# Side-chain swaps in a minibinder for a bacterial DUF3788 family protein

The target, a bacterial DUF3788 family protein, has the sequence: MPDGFHGSKEEWEKLEAPLVEIDELLQNFARENNMKLVKNYHNWPCRHLRWIKDIPKLIEIALEDKELMTFRVWICTFHDIEQKRFWKHATLKSNVSFPEIRDNLAEILADSKKMLESWSAKGLKFAGEINK

The starting binder, of 93 residues, has the sequence: SNEEFVKFVKNVLKKIKKGEVTEEQFEKLLKEIDKRVQYIIEKEKGGFKVAKKVIKKLMKLTEKYLGDLKDIHAYRLLMTFLDLQLEYIDELE

The predicted pose of the binder on its target:
């Protein structure tokens, strides 16, 4: 349980338990794709798959509504348009049950990665390009 | 100035806490932060170091005004946005 969570240990364990079920699959995906798995960012039940290369990218699977135990899949990256860095993000799934995440996880991760890659495919070097 | 920019973001955070910011206005805030960080990196002396200081100030303000509302989308999105920018700068510095 993160120190900053506003609730009991028992409540935390119930809220996080679905995500724990997929942690091994998330770790395997992260390893295969040179990503970092970050858990419970800012004391909320969530998982981030992050990678920082030319343009940073992130996939988030997070608890959305703790009363209904619904989940969200969200992605974000920076995207260059005419060499001006531009933040881009999208919610791919919202208010879905955990079984919908679990039972479709491989497809969700593949689709998320494909979309993030299409957004940064133009590969404009920003910040890093100005290494002088 | 960077101080004026930080104050601008602080005022928007106060409005977010009150529920007075639309989704469009929030997206505009993210774009303005990105533009400011980009400007600092490209145009100011010690750009990476200055940009990191500004980002860290914005993270502290976000925690101050929205930190007790961690389940709202704005807090989570903004903190993730700022942290990702900070991590990117650290990798390139």
């Amino acid at each position: 349980m993160p120190d900053g969570f506003h609730g009991s240990k028992e409540e935390w364990e119930k809220l996080e338990a679905p995500l724990v079920e997929i942690d091994e699959l998330l770790q395997n995906f992260a390893r295969e794709n040179n990503m970092k798995l970050v858990k419970n960012y800012h004391n909320w039940p969530c998982r981030h798959l992050r990678w920082i290369k030319d343009i940073p990218k992130l996939i988030e699977i997070a608890l959305e509504d703790k009363e209904l135990m619904t989940f969200r899949v969200w992605i974000c990256t920076f995207h260059d348009i005419e060499q001006k860095r531009f933040w881009k993000h999208a919610t791919l799934k919202s208010n879905v049950s955990f079984p919908e995440i679990r039972d479709n996880l491989a497809e969700i991760l593949a689709d998320s990665k494909k979309m993030l890659e299409s957004w940064s495919a133009k590969g404009l070097k920003f910040a890093g390009e100005i290494n002088k | 100035s960077n101080e004026e920019f930080v104050k601008f973001v602080k005022n928007v955070l106060k409005k977010i806490k009150k529920g007075e910011v639309t989704e469009e206005q929030f997206e505009k805030l993210l774009k303005e932060i990105d533009k400011r960080v980009q400007y600092i990196i490209e145009k100011e002396k010690g750009g990476f170091k200055v940009a990191k200081k500004v980002i860290k100030k914005l993270m502290k303000l976000t925690e101050k005004y929205l930190g007790d509302l961690k389940d709202i989308h704005a807090y989570r999105l903004l903190m993730t946005f700022l942290d990702l920018q900070l991590e990117y700068i650290d990798e390139l510095e």

The site is a face of the target's β-strands, bearing the aromatics Trp74, Phe78 and Trp87 and the charged Arg50, Glu60 and Arg85, with loops on either side. The binder lays helix 4 across it, with helix 2 alongside. All structures and binding changes here are computed, not measured. Each mutant is compared with the parent sequence, the best design up to that point. Swapped residues belong to the binder, and their contact partners to the target.

## Helix 4 and its surroundings

The first swap, L77Y, replaces a helix 4 leucine resting on target Trp74 and Trp87. Checked in silico, it looks like a wash. Tyrosine keeps Trp74 and hydrogen-bonds to Arg72 but leaves Trp87, while binder Glu91 slips off target Ile52. The gains and losses may cancel.

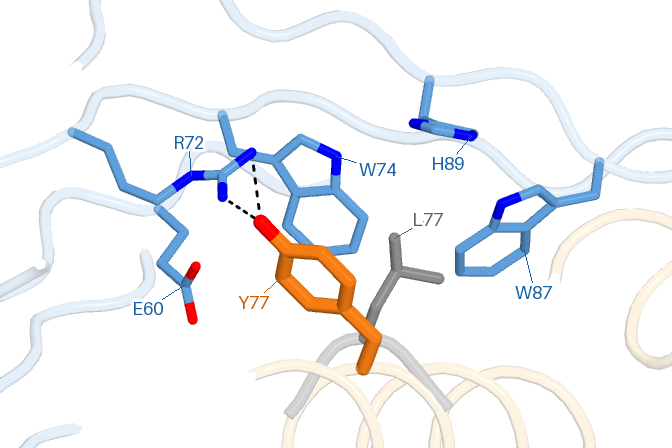
L77Y near target Arg72, Trp74 and Trp87, with the old side chain gray, the new one orange and target residues blue. Dashes in these pictures mark polar contacts in a single prediction; the description keeps to bonds found in a majority of the models.

One turn along, F81A removes a ring lying against target Phe78 and Trp87. With it in place, predicted binding is about the same as for the parent sequence. Alanine still reaches Trp87, so the contact with Phe78 seems dispensable here.

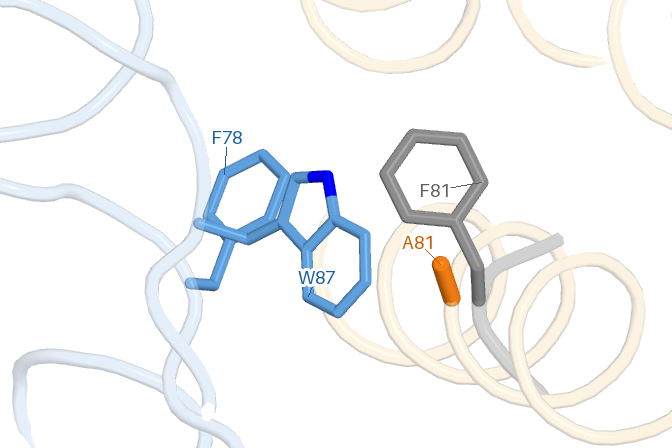
F81A with target Phe78 and Trp87.

In helix 2, Q38E puts a charge on a glutamine that leans on target Arg85. All told, the mutant is predicted to bind no differently. Despite the arginine nearby, the glutamate finds no steady partner: opposite charges do not guarantee a salt bridge.

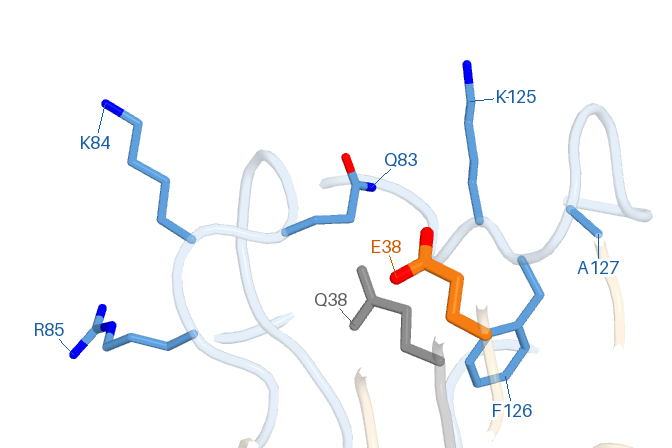
Q38E near target Lys84 and Arg85.

D71E lengthens an aspartate in the loop before helix 4 that has no steady target contact. The computed result is another draw. Glutamate reaches target Trp44, but binder Leu84 loses target Phe78, perhaps offsetting the gain.

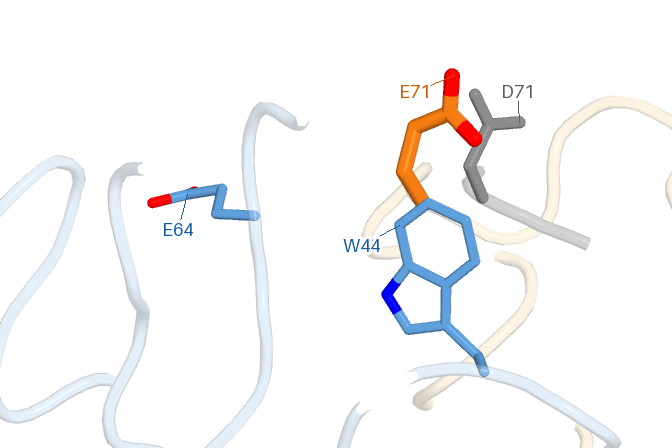
D71E with target Trp44 and Glu64.

D83E similarly extends a helix 4 aspartate, which touches target Tyr41 and forms a salt bridge with Arg50. Modelled binding stays level with the parent sequence. Glutamate keeps both partners and hydrogen-bonds to Tyr41 as the binder shifts, suggesting that either acid serves. None of these swaps is retained.

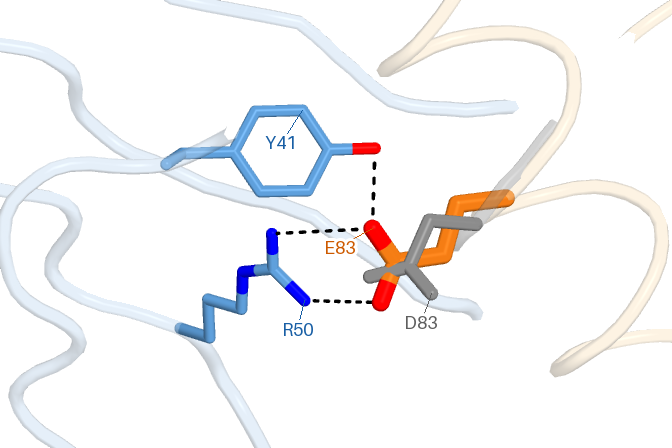
D83E with target Tyr41 and Arg50.

## The end of helix 4 and the aromatic face

E91R reverses the charge of a residue near the binder's C-terminus that touches only target Ile52. The mutant is predicted to bind more strongly and becomes the parent sequence. Arginine hydrogen-bonds to the backbone of Trp51, Lys53 and Asp54 and lies along Ile52, Lys53 and Pro56. Its guanidinium group can donate hydrogen bonds to backbone carbonyls, as glutamate cannot, which probably explains the gain.

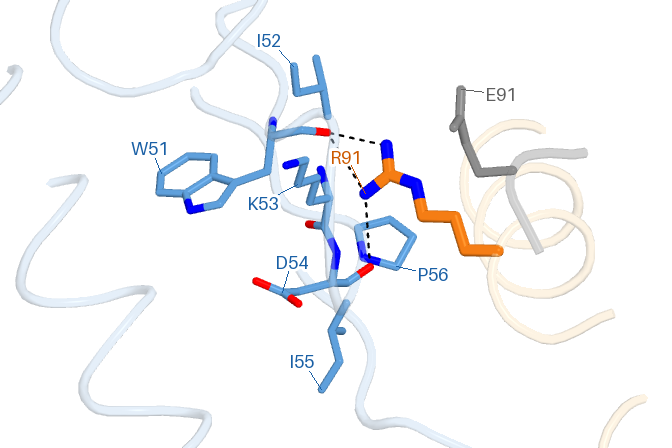
E91R beside the target segment from Trp51 to Pro56.

R76G/F81K alters both the Phe81 ring and an arginine that rests on target Trp44 and pairs with Glu60, close to the like-charged Arg72. In silico, this looks like a downgrade. Glycine only grazes Trp44 and Arg72, lysine retains Trp87, and the binder shifts. The lost salt bridge, glycine's weak helix propensity and a new charge among aromatics could all contribute.

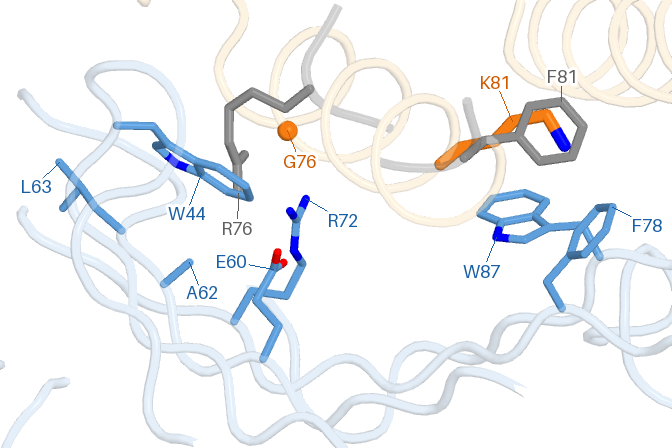
R76G/F81K with target Trp44, Glu60, Arg72, Phe78 and Trp87.

F48E changes a helix 3 phenylalanine with no steady target contact. With this swap, predicted binding is far weaker than for the parent sequence, and no reliable complex emerges. The interface offers no explanation, though the ring may support the binder's own fold.

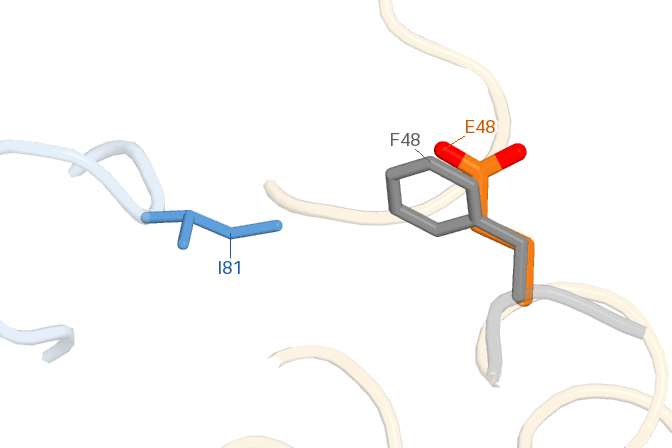
F48E overlaid on the parent complex, near target Ile81.

F81L puts a smaller hydrophobe in place of the ring on target Phe78 and Trp87. The mutant is expected to bind much more weakly. Leucine keeps only Trp87, and as the binder moves, its Leu84 leaves target Phe78 and its Arg91 leaves target Pro56. Since alanine was tolerated, albeit in the earlier parent, lost bulk alone cannot explain this; leucine's branched shape may fit poorly.

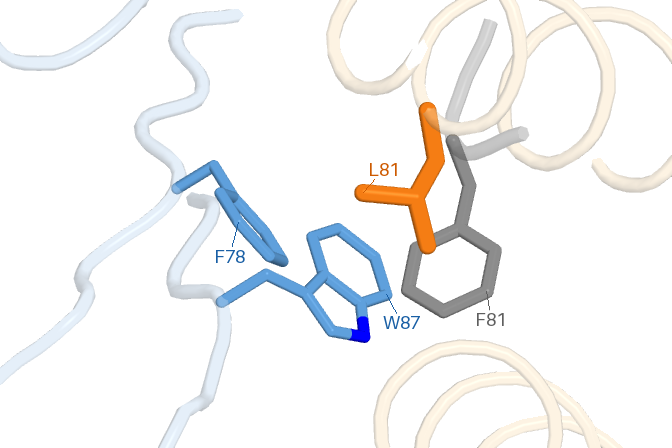
F81L with target Phe78 and Trp87.

R91A truncates the arginine that holds the target backbone at Trp51, Lys53 and Asp54. The calculation marks it as a step down. Alanine loses that segment and merely brushes Ile130, supporting the idea that arginine helps through its own contacts and not just by removing an acid.

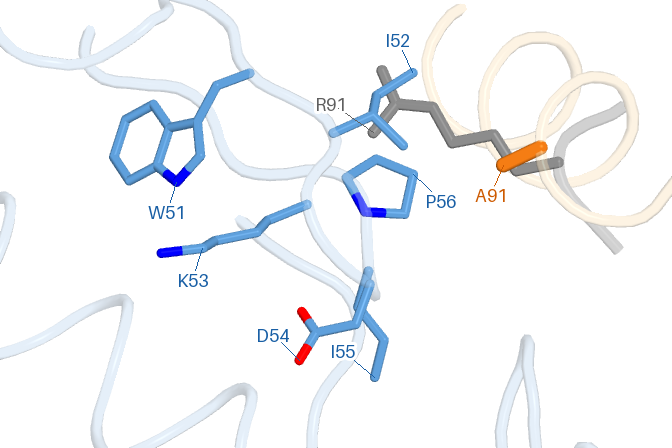
R91A beside target Trp51 to Pro56.

E27S/Y88H changes a helix 2 glutamate hydrogen-bonded to target His89 and a helix 4 tyrosine lying on Pro56 and Arg85. Modelled binding is weaker than for the parent sequence. Serine has no steady partner, and histidine touches Phe78 instead. Both shorter side chains abandon their original contacts, so either could be responsible.

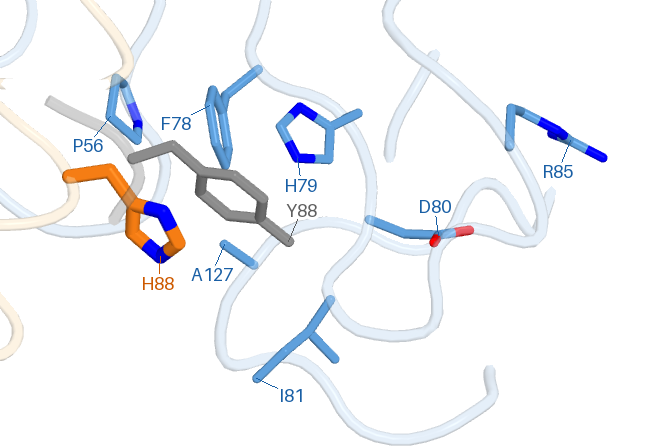
Y88H near target Pro56, Phe78 and Arg85.

## The loop before helix 4 and the opposite rim

K70N shortens a loop lysine that hydrogen-bonds to the backbone of target Gly4. Overall, the mutant is predicted to bind far more weakly, and the model cannot place it with confidence. Asparagine may be too short to reach Gly4, although that seems a small cause for so large a loss.

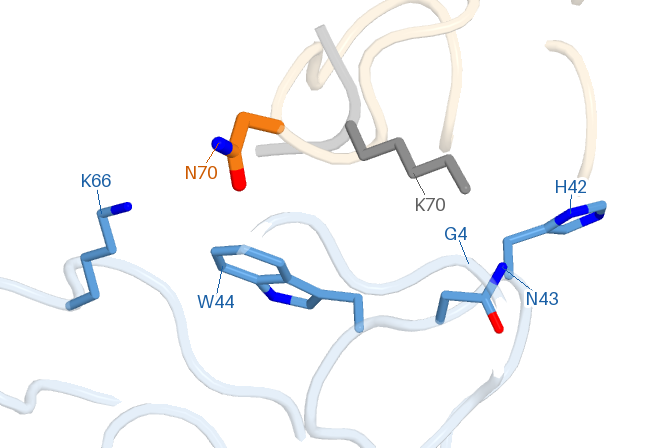
K70N overlaid on the parent complex, near target Gly4 and Trp44.

D71V/L84S replaces the loop aspartate, which in this parent touches target Trp44, and a helix 4 leucine seated on Leu58 and Phe78. It comes out of the calculation as a downgrade. Neither new residue holds a steady contact. A small polar serine probably suits that hydrophobic patch poorly, but its effect cannot be separated from the valine's.

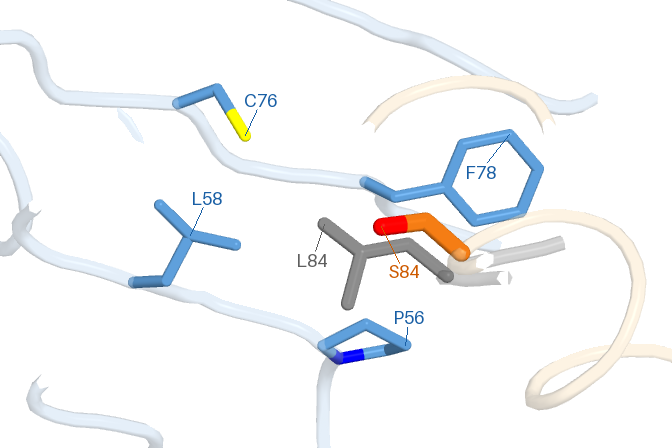
L84S with target Pro56, Leu58 and Phe78.

R91I/L92F exchanges the backbone-binding arginine and its neighbour, a leucine with no steady target contact. With both swaps, predicted binding falls far below that of the parent sequence, and no dependable arrangement is found. Isoleucine cannot supply arginine's hydrogen bonds, and the bulkier phenylalanine may add to the cost.

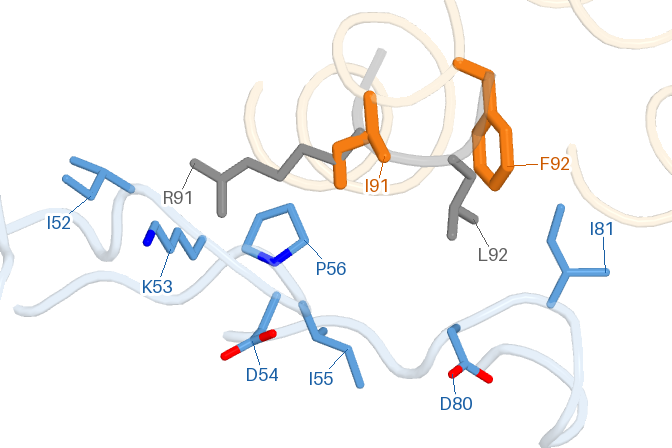
R91I/L92F overlaid on the parent complex, beside target Ile52 to Pro56.

D71S changes only the aspartate beside target Trp44. The mutant is expected to bind much more weakly, again without a trustworthy complex. Glutamate was tolerated earlier, so an acid may help organize this loop, but the milder loss with D71V/L84S leaves the size of the effect unexplained.

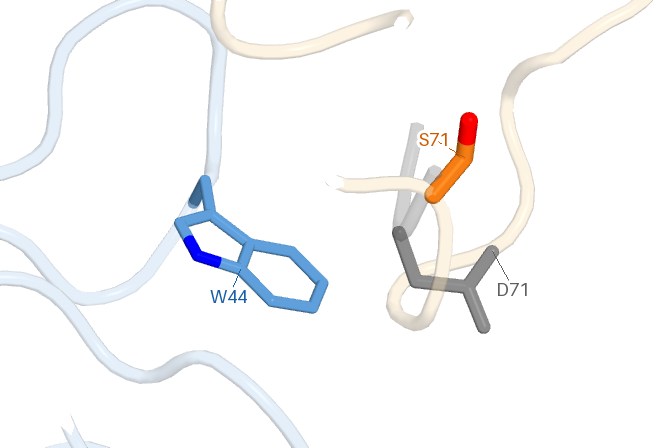
D71S with target Trp44.

Q38L/Y88L replaces a glutamine that now touches target Lys84 and hydrogen-bonds to the Arg85 backbone, along with the tyrosine on Pro56 and Arg85. In silico, the pair makes little difference and is not kept. Binder Leu38 scarcely meets the target, but Leu88 preserves both of the tyrosine's partners, so hydrophobic packing may suffice at that position.

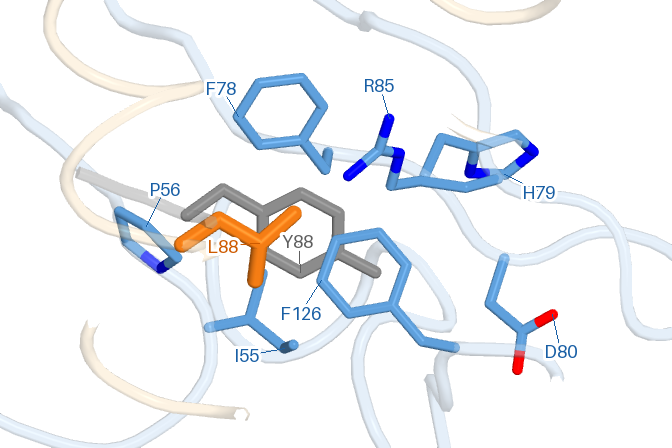
Y88L near target Pro56, Phe78 and Arg85.

At the start of helix 4, I72P replaces an isoleucine with no steady target contact. With proline in place, predicted binding is far stronger, and this mutant becomes the parent sequence. Proline sits against target Trp44, and binder Arg76 gains a contact with target Cys46. Proline is well tolerated in a helix's first turn and packs well on aromatic rings, so it may both stiffen the junction and anchor it.

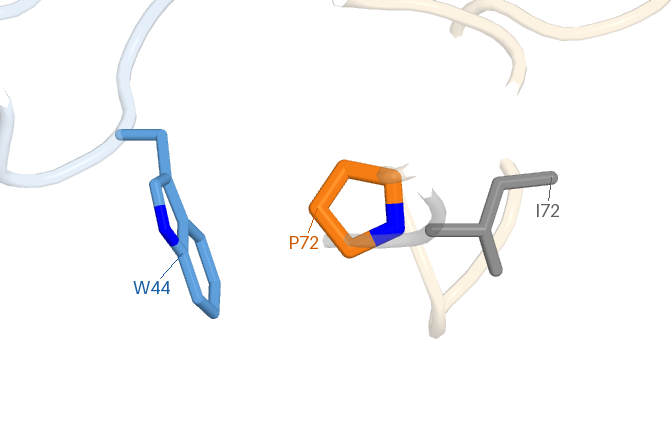
I72P beside target Trp44, with the earlier binder overlaid on the new complex.

## The tryptophan patch and helix 2

T80V/F81L changes a threonine on target Trp74 and the phenylalanine that here touches Trp87. All told, the mutant is predicted to bind far more weakly, with no convincing placement on the target. F81L was already costly alone and may account for this, leaving the valine's effect unknown.

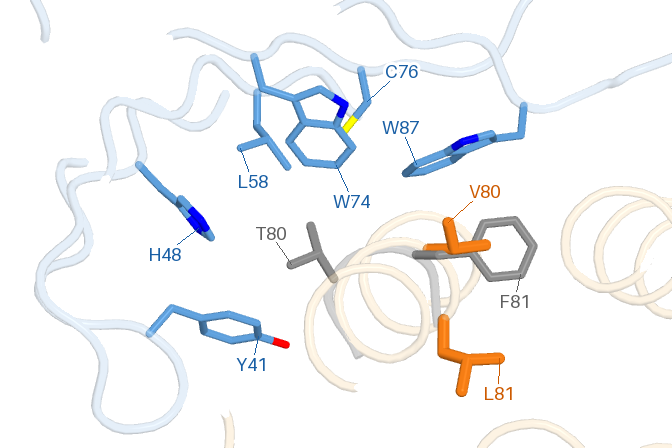
T80V/F81L overlaid on the parent complex, near target Trp74 and Trp87.

E42I/L77Q replaces a helix 2 glutamate against target Ile130 and the leucine on Trp74. Checked computationally, it looks like an upgrade and is carried forward. Both new residues keep those partners, while binder Gln38 gains a contact with target Arg85 and binder Asp34 loses one with target Phe86. Isoleucine is plausibly a better match for Ile130 than an acid, but neither swap was tested alone.

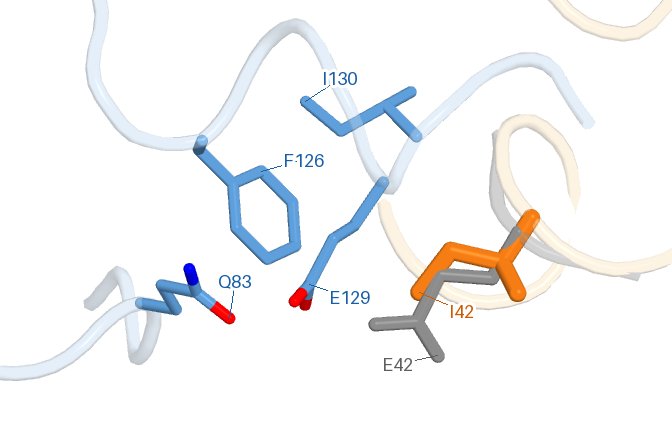
E42I near target Phe126 and Ile130.

## What the target wants from a binder

The best design carries E42I/I72P/L77Q/E91R and is predicted to bind far more strongly than the starting binder, with a confidently modelled interface.

Its sequence is: SNEEFVKFVKNVLKKIKKGEVTEEQFEKLLKEIDKRVQYIIIKEKGGFKVAKKVIKKLMKLTEKYLGDLKDPHAYRQLMTFLDLQLEYIDRLE

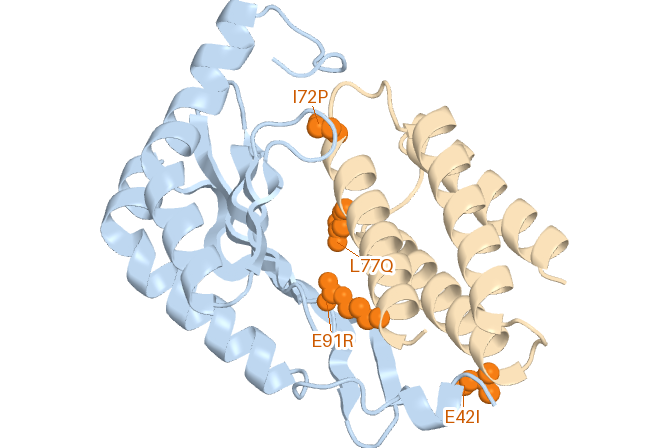
The final complex, with the target pale blue, the binder pale orange and side chains that differ from the start as orange spheres.

The predictions favor a helix secured at both ends, with binder Pro72 against target Trp44 and binder Arg91 donating hydrogen bonds to the target backbone at Trp51, Lys53 and Asp54. These are the gains traceable to single swaps.

Between them, the modelled interface pairs binder Arg76 with target Glu60, and binder acids at 83 and 87 with target Arg50. Binder Thr80, Phe81 and Leu84 cover target Trp74, Trp87, Leu58 and Phe78, and tyrosine or leucine at 88 meets target Pro56. From helix 2, Glu27 and Asp34 engage target His89 and Arg85, while Ile42 meets target Ile130. Binder positions 38 and 77 appear more permissive.

The predictions argue against leucine at binder position 81 and against removing Arg91, and less directly against trimming Arg76 or Leu84. They also favor keeping binder Phe48, Lys70 and an acid at 71, where swaps can be very costly despite little contact with the target.